The target is an arginine repressor from metagenomes, possibly a single domain of it.

Target sequence: MTSFDYAQNIVVLRTMPGLASAACAAIDGMEISGLVGSLAGDDTAILIMRDTGMAESFCSEIHKML

Starting nanobody, numbered sequentially along the chain: QVQLQESGGGLVQAGGSLRLSCAASGSGFIILQNGWYRQAPGKQRELLASITRLGKTKYADSVKDRFTISRDNAKNTVYLQINSLKPEDTAVYYCNSISLLPALRVGEYWGQGTQVTVSS

Here is the predicted structure of the unmutated complex.
Amino acid sequence: MTSFDYAQNIVVLRTMPGLASAACAAIDGMEISGLVGSLAGDDTAILIMRDTGMAESFCSEIHKML
Amino acid sequence: QVQLQESGGGLVQAGGSLRLSCAASGSGFIILQNGWYRQAPGKQRELLASITRLGKTKYADSVKDRFTISRDNAKNTVYLQINSLKPEDTAVYYCNSISLLPALRVGEYWGQGTQVTVSS
Repeated sequence: MTSFDYAQNIVVLRTMPGLASAACAAIDGMEISGLVGSLAGDDTAILIMRDTGMAESFCSEIHKML
Repeated sequence: QVQLQESGGGLVQAGGSLRLSCAASGSGFIILQNGWYRQAPGKQRELLASITRLGKTKYADSVKDRFTISRDNAKNTVYLQINSLKPEDTAVYYCNSISLLPALRVGEYWGQGTQVTVSS
């Protein structure tokens, strides 16, 4: 079980204050499979994945890379 | 914690070249993007170049013919090759990273800078 927060097909990133837009741009530059789009607030970014399996795979791959 | 250290600055004659390096150290992070910036005395910090984890680059128009950003994934090091240097390029050069951390947290981290001085 990962410690990452996702709900169904939604992955949530927590960022430093004011960094969410830059985080989304950097994520877009990674060309992640299954990423439909993203929305940035101030310190939180939401990634919309094509389905739950893609959200889980994203979190799993990030965990392995860390 | 991500720690960034710039190197490769110094005094160089106009027309010369330098290769700046930015080494990332620490553990438990994924660099998503790096940027090189500079700040001359009395001026605002300006973005010169950026590179994503997959190697996609962007350049400020003022430097795109003379500067080249690159990355060595094995060494967690990003480089800025700065050619055809002019006195106007004199500044402190900074690198940064936008990095993914445990628990899906994202941070921005800066080095302390390296001085580039171009003499006529």

All structures and rankings here are computer predictions of binding, not measurements.

The first candidate changed the binder's Leu54 to Lys in CDR2 and Gly107 to Ala in CDR3. Leu54 had rested on target Met30 and Glu31, while Gly107 had only grazed target Met16 and Leu19. The candidate ranked higher and became the parent sequence. Lys54 retained the Met30 contact, Ala107 settled against Met16, and binder Thr52 gained a hydrogen bond to the backbone of target Gly29. The added methyl group may have helped, but neither substitution could be credited alone.

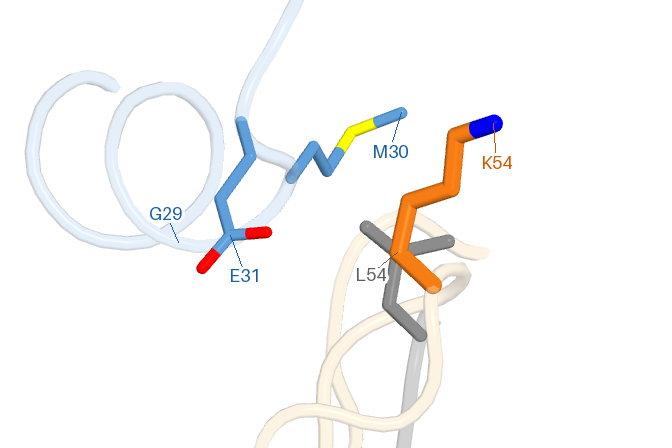
Leu54 to Lys near target Gly29, Met30 and Glu31, with the old side chain gray, the new one orange and target residues blue. Only one of the repeated predictions is pictured each time, with dashes for its possible hydrogen bonds; a bond that most other predictions lack is treated as absent in the text.

Next came Val106 to Ala in CDR3. The valine had packed against target Leu13, Thr15 and Ala23, and its backbone had formed hydrogen bonds with the backbones of Arg14 and Met16. This candidate ranked far lower. Alanine kept those bonds but lost Ala23, suggesting that the branched side chain was needed to bridge the target's strand and helix.

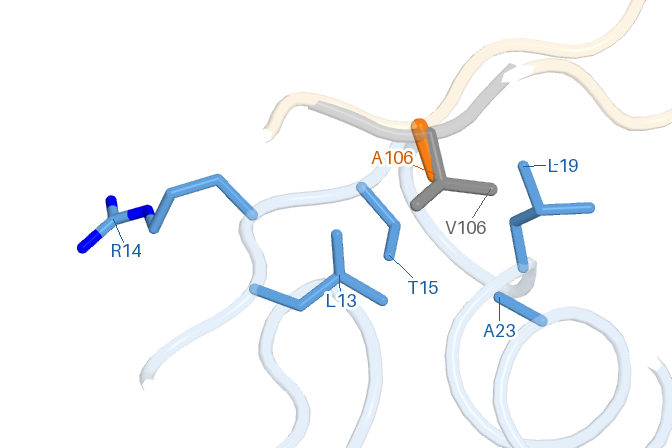
Val106 to Ala beside target Leu13, Thr15 and Ala23.

Leu100, a CDR3 residue lying against the target's helical Ile62, was changed to Gln. The ranking fell sharply, and no reliable complex was predicted. A polar amide was probably a poor partner for this hydrocarbon surface.

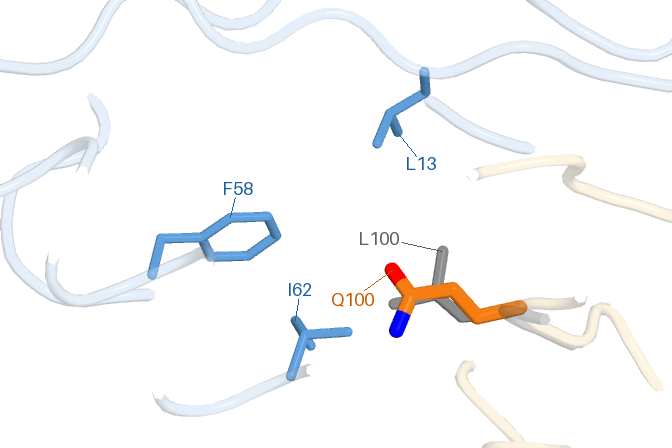
Leu100 to Gln, laid onto the parent's pose near target Leu13, Phe58 and Ile62.

Ile98 to Trp replaced a CDR3 side chain that touched Ala22 on a target helix. The result ranked far below the parent sequence and had no dependable binding pose. The large indole ring may not have fitted so close to the helix.

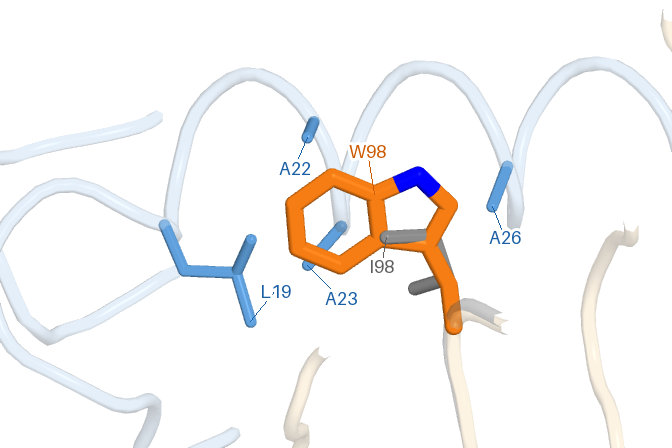
Ile98 to Trp, superposed on the parent's pose beside target Ala22, Ala23 and Ala26.

Val106 to Gln returned to the site between target Leu13, Thr15 and Ala23. It ranked far lower, with no convincing placement of the binder. Together with the alanine result, this suggested a need for a compact, nonpolar side chain large enough to fill the space.

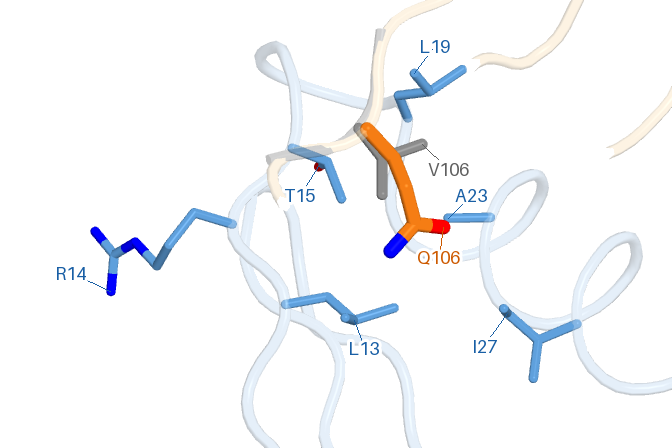
Val106 to Gln, laid onto the parent's pose among target Leu13, Thr15 and Ala23.

In CDR1, Ile30 to Trp altered a residue that met Ile62, Met65 and Leu66 at the target's C-terminal end. A steep drop in rank followed, and the binder's position became uncertain. Tryptophan is also hydrophobic, so its size or shape was the likelier problem.

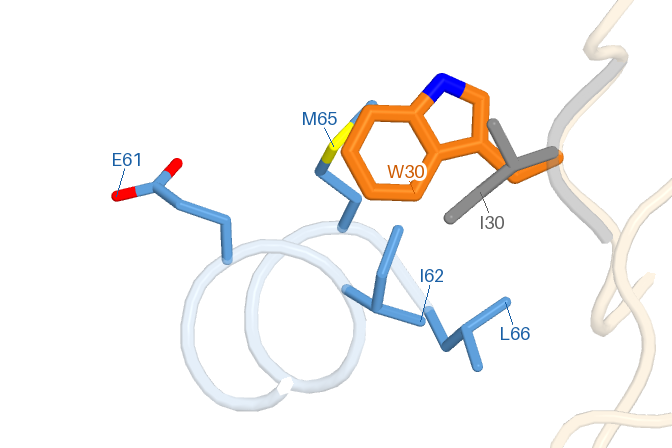
Ile30 to Trp, placed on the parent's pose near target Ile62, Met65 and Leu66.

Arg53 to Tyr changed a CDR2 residue that had leaned on target Met30. This candidate ranked higher and was adopted as the parent sequence. Tyrosine reached both Met30 and Met65 of the target, and binder Lys54 picked up target Glu31, although Thr52 lost its hydrogen bond. Aromatic rings pack well against methionine, and spanning two of them probably explained the gain.

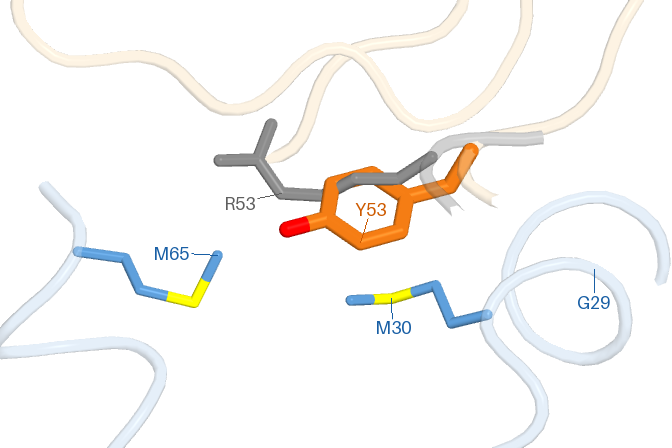
Arg53 to Tyr beside target Gly29, Met30 and Met65.

That bridge between the methionines was then changed by Tyr53 to Pro. The candidate ranked far lower. Proline scarcely reached target Met30, and neighboring Lys54 lost its contacts with target Met30 and Glu31. Removing the aromatic ring and constraining the loop's backbone could both have contributed.

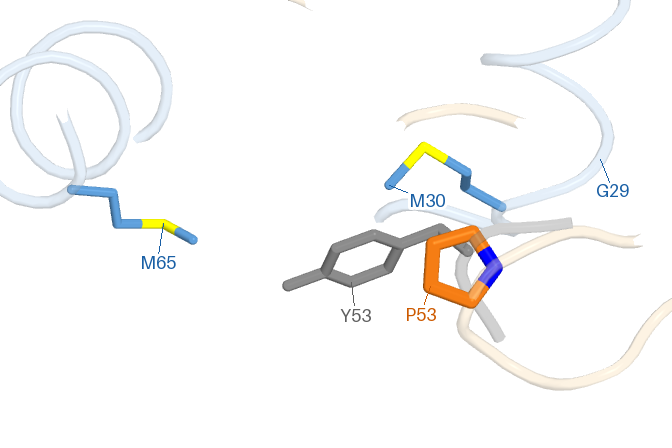
Tyr53 to Pro near target Met30 and Met65.

Leu32 to Asn in CDR1 was paired with Tyr53 to Phe. The leucine had covered target Ala26, Ile27 and Met30, and the tyrosine had touched Met30 and Met65. The pair ranked far lower and gave no trustworthy pose. Placing polar asparagine on a nonpolar patch seemed the more disruptive change, though the lost tyrosine hydroxyl could not be ruled out.

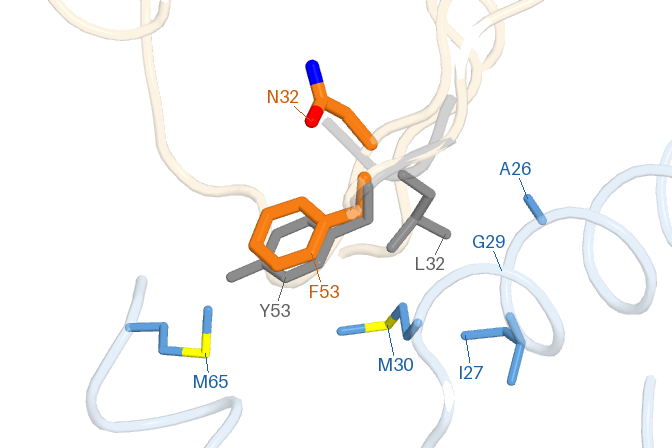
Leu32 to Asn and Tyr53 to Phe, laid onto the parent's pose by target Ala26, Ile27, Met30 and Met65.

Gly28 to Ser affected a CDR1 position that only brushed target Leu66. It ranked higher and was carried into the parent sequence. Serine made the same marginal contact, so the contacts did not explain the improvement. Replacing a flexible glycine may have steadied the loop.

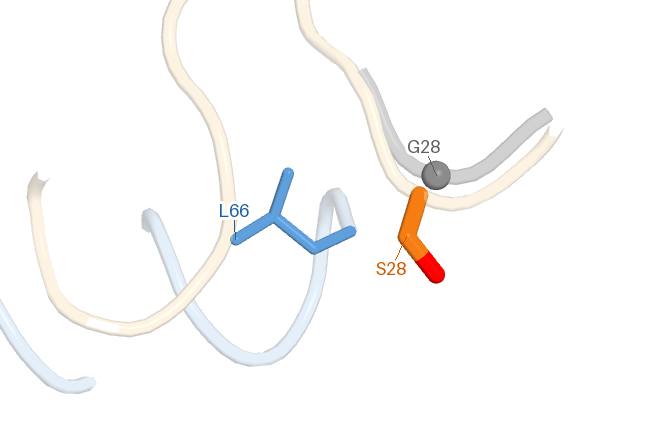
Gly28 to Ser near target Leu66.

Arg105 to Tyr replaced a CDR3 residue that, in the parent sequence, hardly touched target Arg14. The ranking dropped steeply. Tyrosine found no consistent partner, and adjacent Val106 lost its contact with target Leu13. The substitution may have disturbed the segment that paired with the target's strand.

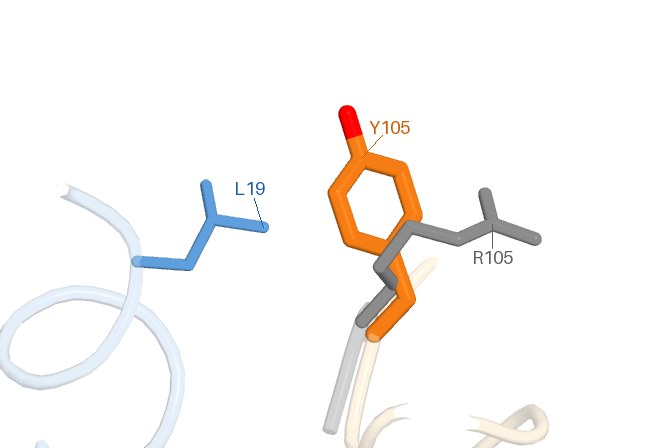
Arg105 to Tyr near target Leu19, with the old binder laid onto the new pose.

Two CDR3 substitutions followed, Leu104 to Phe and Glu108 to Ala. Leu104 had contacted target Asp5, Leu13 and Ile62 and formed a backbone hydrogen bond with Arg14, while Glu108 had rested on target Leu19. The candidate ranked lower. Phenylalanine kept the leucine's contacts and added target Val11, Phe58, Cys59 and His63, and Ala108 still touched Leu19, but binder Pro102 lost target Leu66. This candidate alone could not show which substitution was responsible.

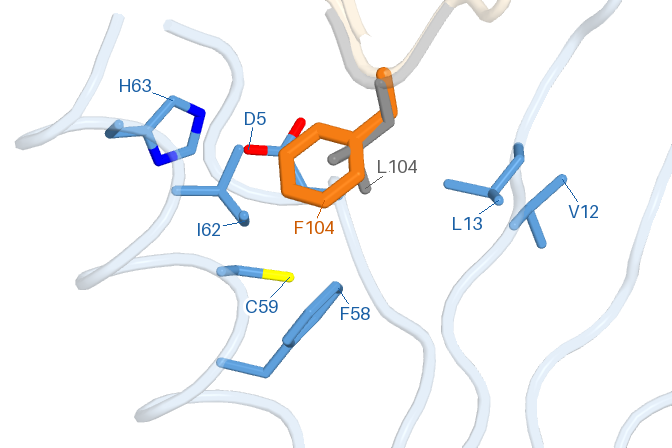
Leu104 to Phe among target Asp5, Leu13, Phe58, Cys59, Ile62 and His63.

Thr52 to His in CDR2 was combined with Leu100 to Tyr, replacing residues that lay on target Gly29 and Ile62, respectively. This combination ranked far lower, and no credible complex emerged. Either ring could have crowded a closely fitting site.

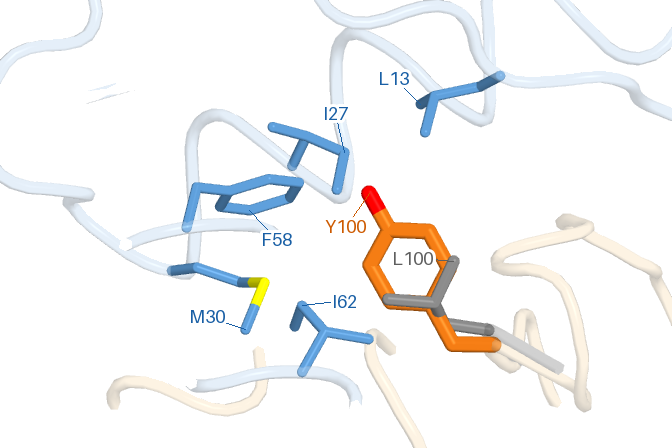
Leu100 to Tyr, laid onto the parent's pose near target Leu13, Phe58 and Ile62.

Ser28 to Met was tested with Ala103 to Lys in CDR3. The old residues had only skimmed target Leu66 and Asp5, respectively. The candidate fell far below the parent sequence. Both new side chains merely grazed target Leu66, and lysine formed no salt bridge with Asp5. These faint contacts left the size of the loss unexplained.

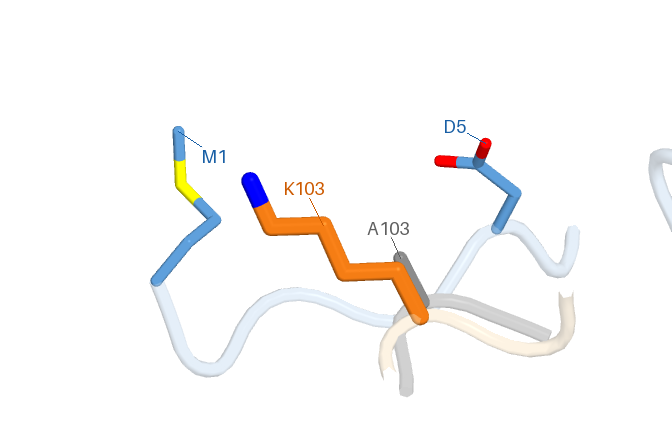
Ala103 to Lys near target Met1 and Asp5.

Thr52 to Ser removed a methyl group from the residue lying on target Gly29. The ranking was essentially unchanged, and the parent sequence was retained. Serine's contact with Gly29 was fainter, suggesting that the methyl contributed little.

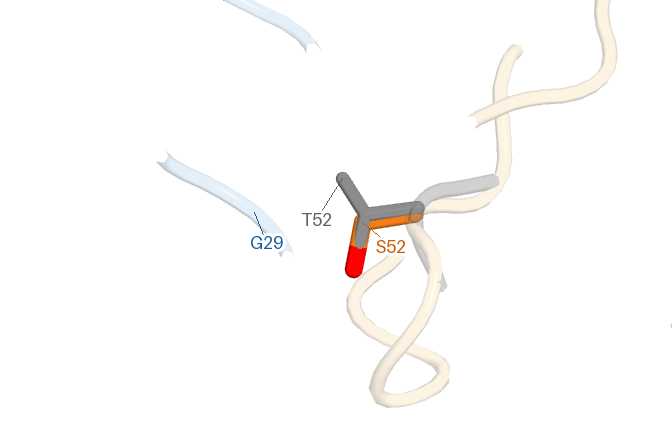
Thr52 to Ser beside target Gly29.

Phe29 to Tyr added a hydroxyl to a CDR1 residue in glancing contact with target Leu66. It ranked about level with the parent sequence and was not kept. Tyrosine touched Leu66 just as lightly, apparently finding no useful partner for its hydroxyl.

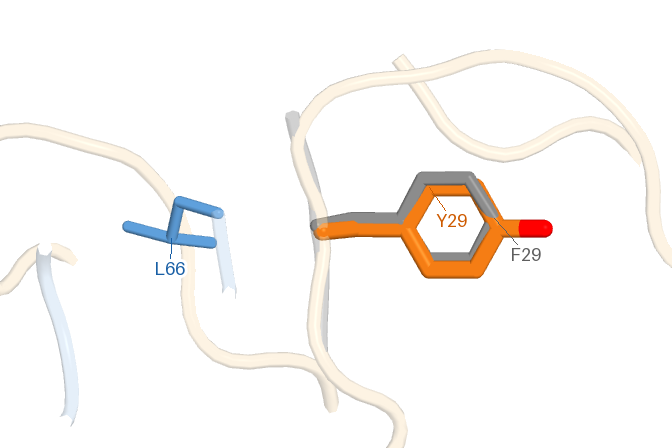
Phe29 to Tyr near target Leu66.

Thr52 to Ser was then combined with Leu104 to Phe, revisiting the contact with target Gly29 and the site by target Asp5, Leu13 and Ile62. The candidate ranked about the same, so the parent sequence stood. Ser52 lay against Gly29, and Phe104 again made its wider set of contacts. Since serine alone had been neutral, phenylalanine appeared tolerated but unhelpful, which pointed to Glu108 to Ala as the likelier cause of the earlier decline.

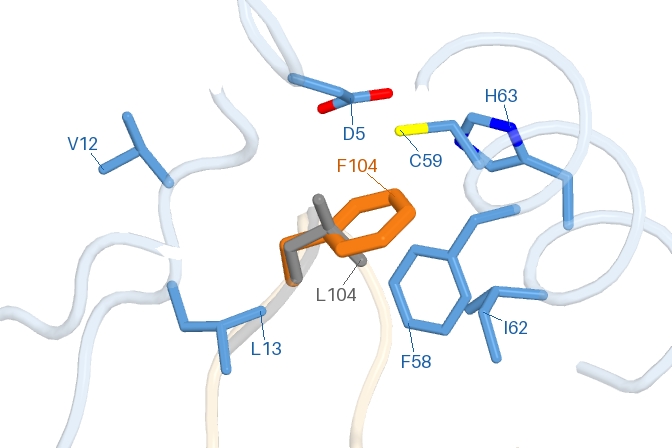
Leu104 to Phe beside target Leu13, Phe58, Cys59 and Ile62.

The best design carried Gly28 to Ser, Arg53 to Tyr, Leu54 to Lys and Gly107 to Ala. It ranked far higher than the starting nanobody, and its interface was predicted with confidence.

Final sequence: QVQLQESGGGLVQAGGSLRLSCAASGSSFIILQNGWYRQAPGKQRELLASITYKGKTKYADSVKDRFTISRDNAKNTVYLQINSLKPEDTAVYYCNSISLLPALRVAEYWGQGTQVTVSS

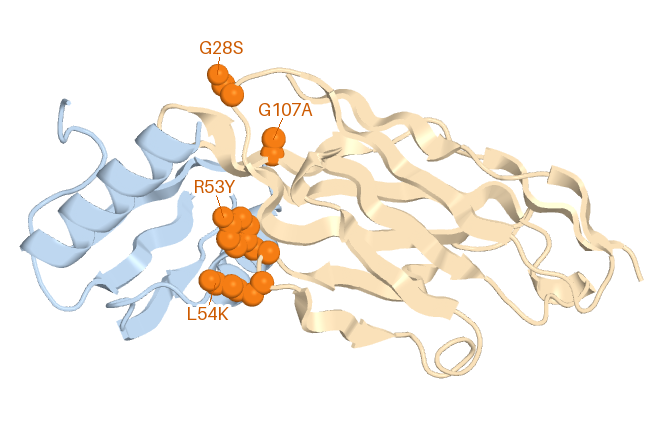
The final complex, with the target pale blue, the binder pale orange and side chains that differ from the start shown as orange spheres.

For this target, the predictions favored a closely fitted, largely nonpolar interface, with CDR3 residues Leu104 and Val106 forming backbone hydrogen bonds to target Arg14 and Met16. Aliphatic side chains suited the central sites: binder Val106 between target Leu13, Thr15 and Ala23, Ile98 on Ala22, Leu100 on Ile62, and Ile30 against Ile62, Met65 and Leu66. Binder Leu32 probably played a similar role over target Ala26, Ile27 and Met30, and Tyr53 was favored across the target's Met30 and Met65. Around these, the predictions supported keeping binder Ser28, Arg105, the pair Lys54 and Ala107, and probably Glu108, while tolerating Ser52, Tyr29 and Phe104.

The predictions disfavored tryptophan at binder positions 30 and 98, glutamine at 100 and 106, alanine at 106, proline at 53 and tyrosine at 105. Extra contacts did not by themselves improve predicted binding, and even positions that hardly touched the target were not always free to change.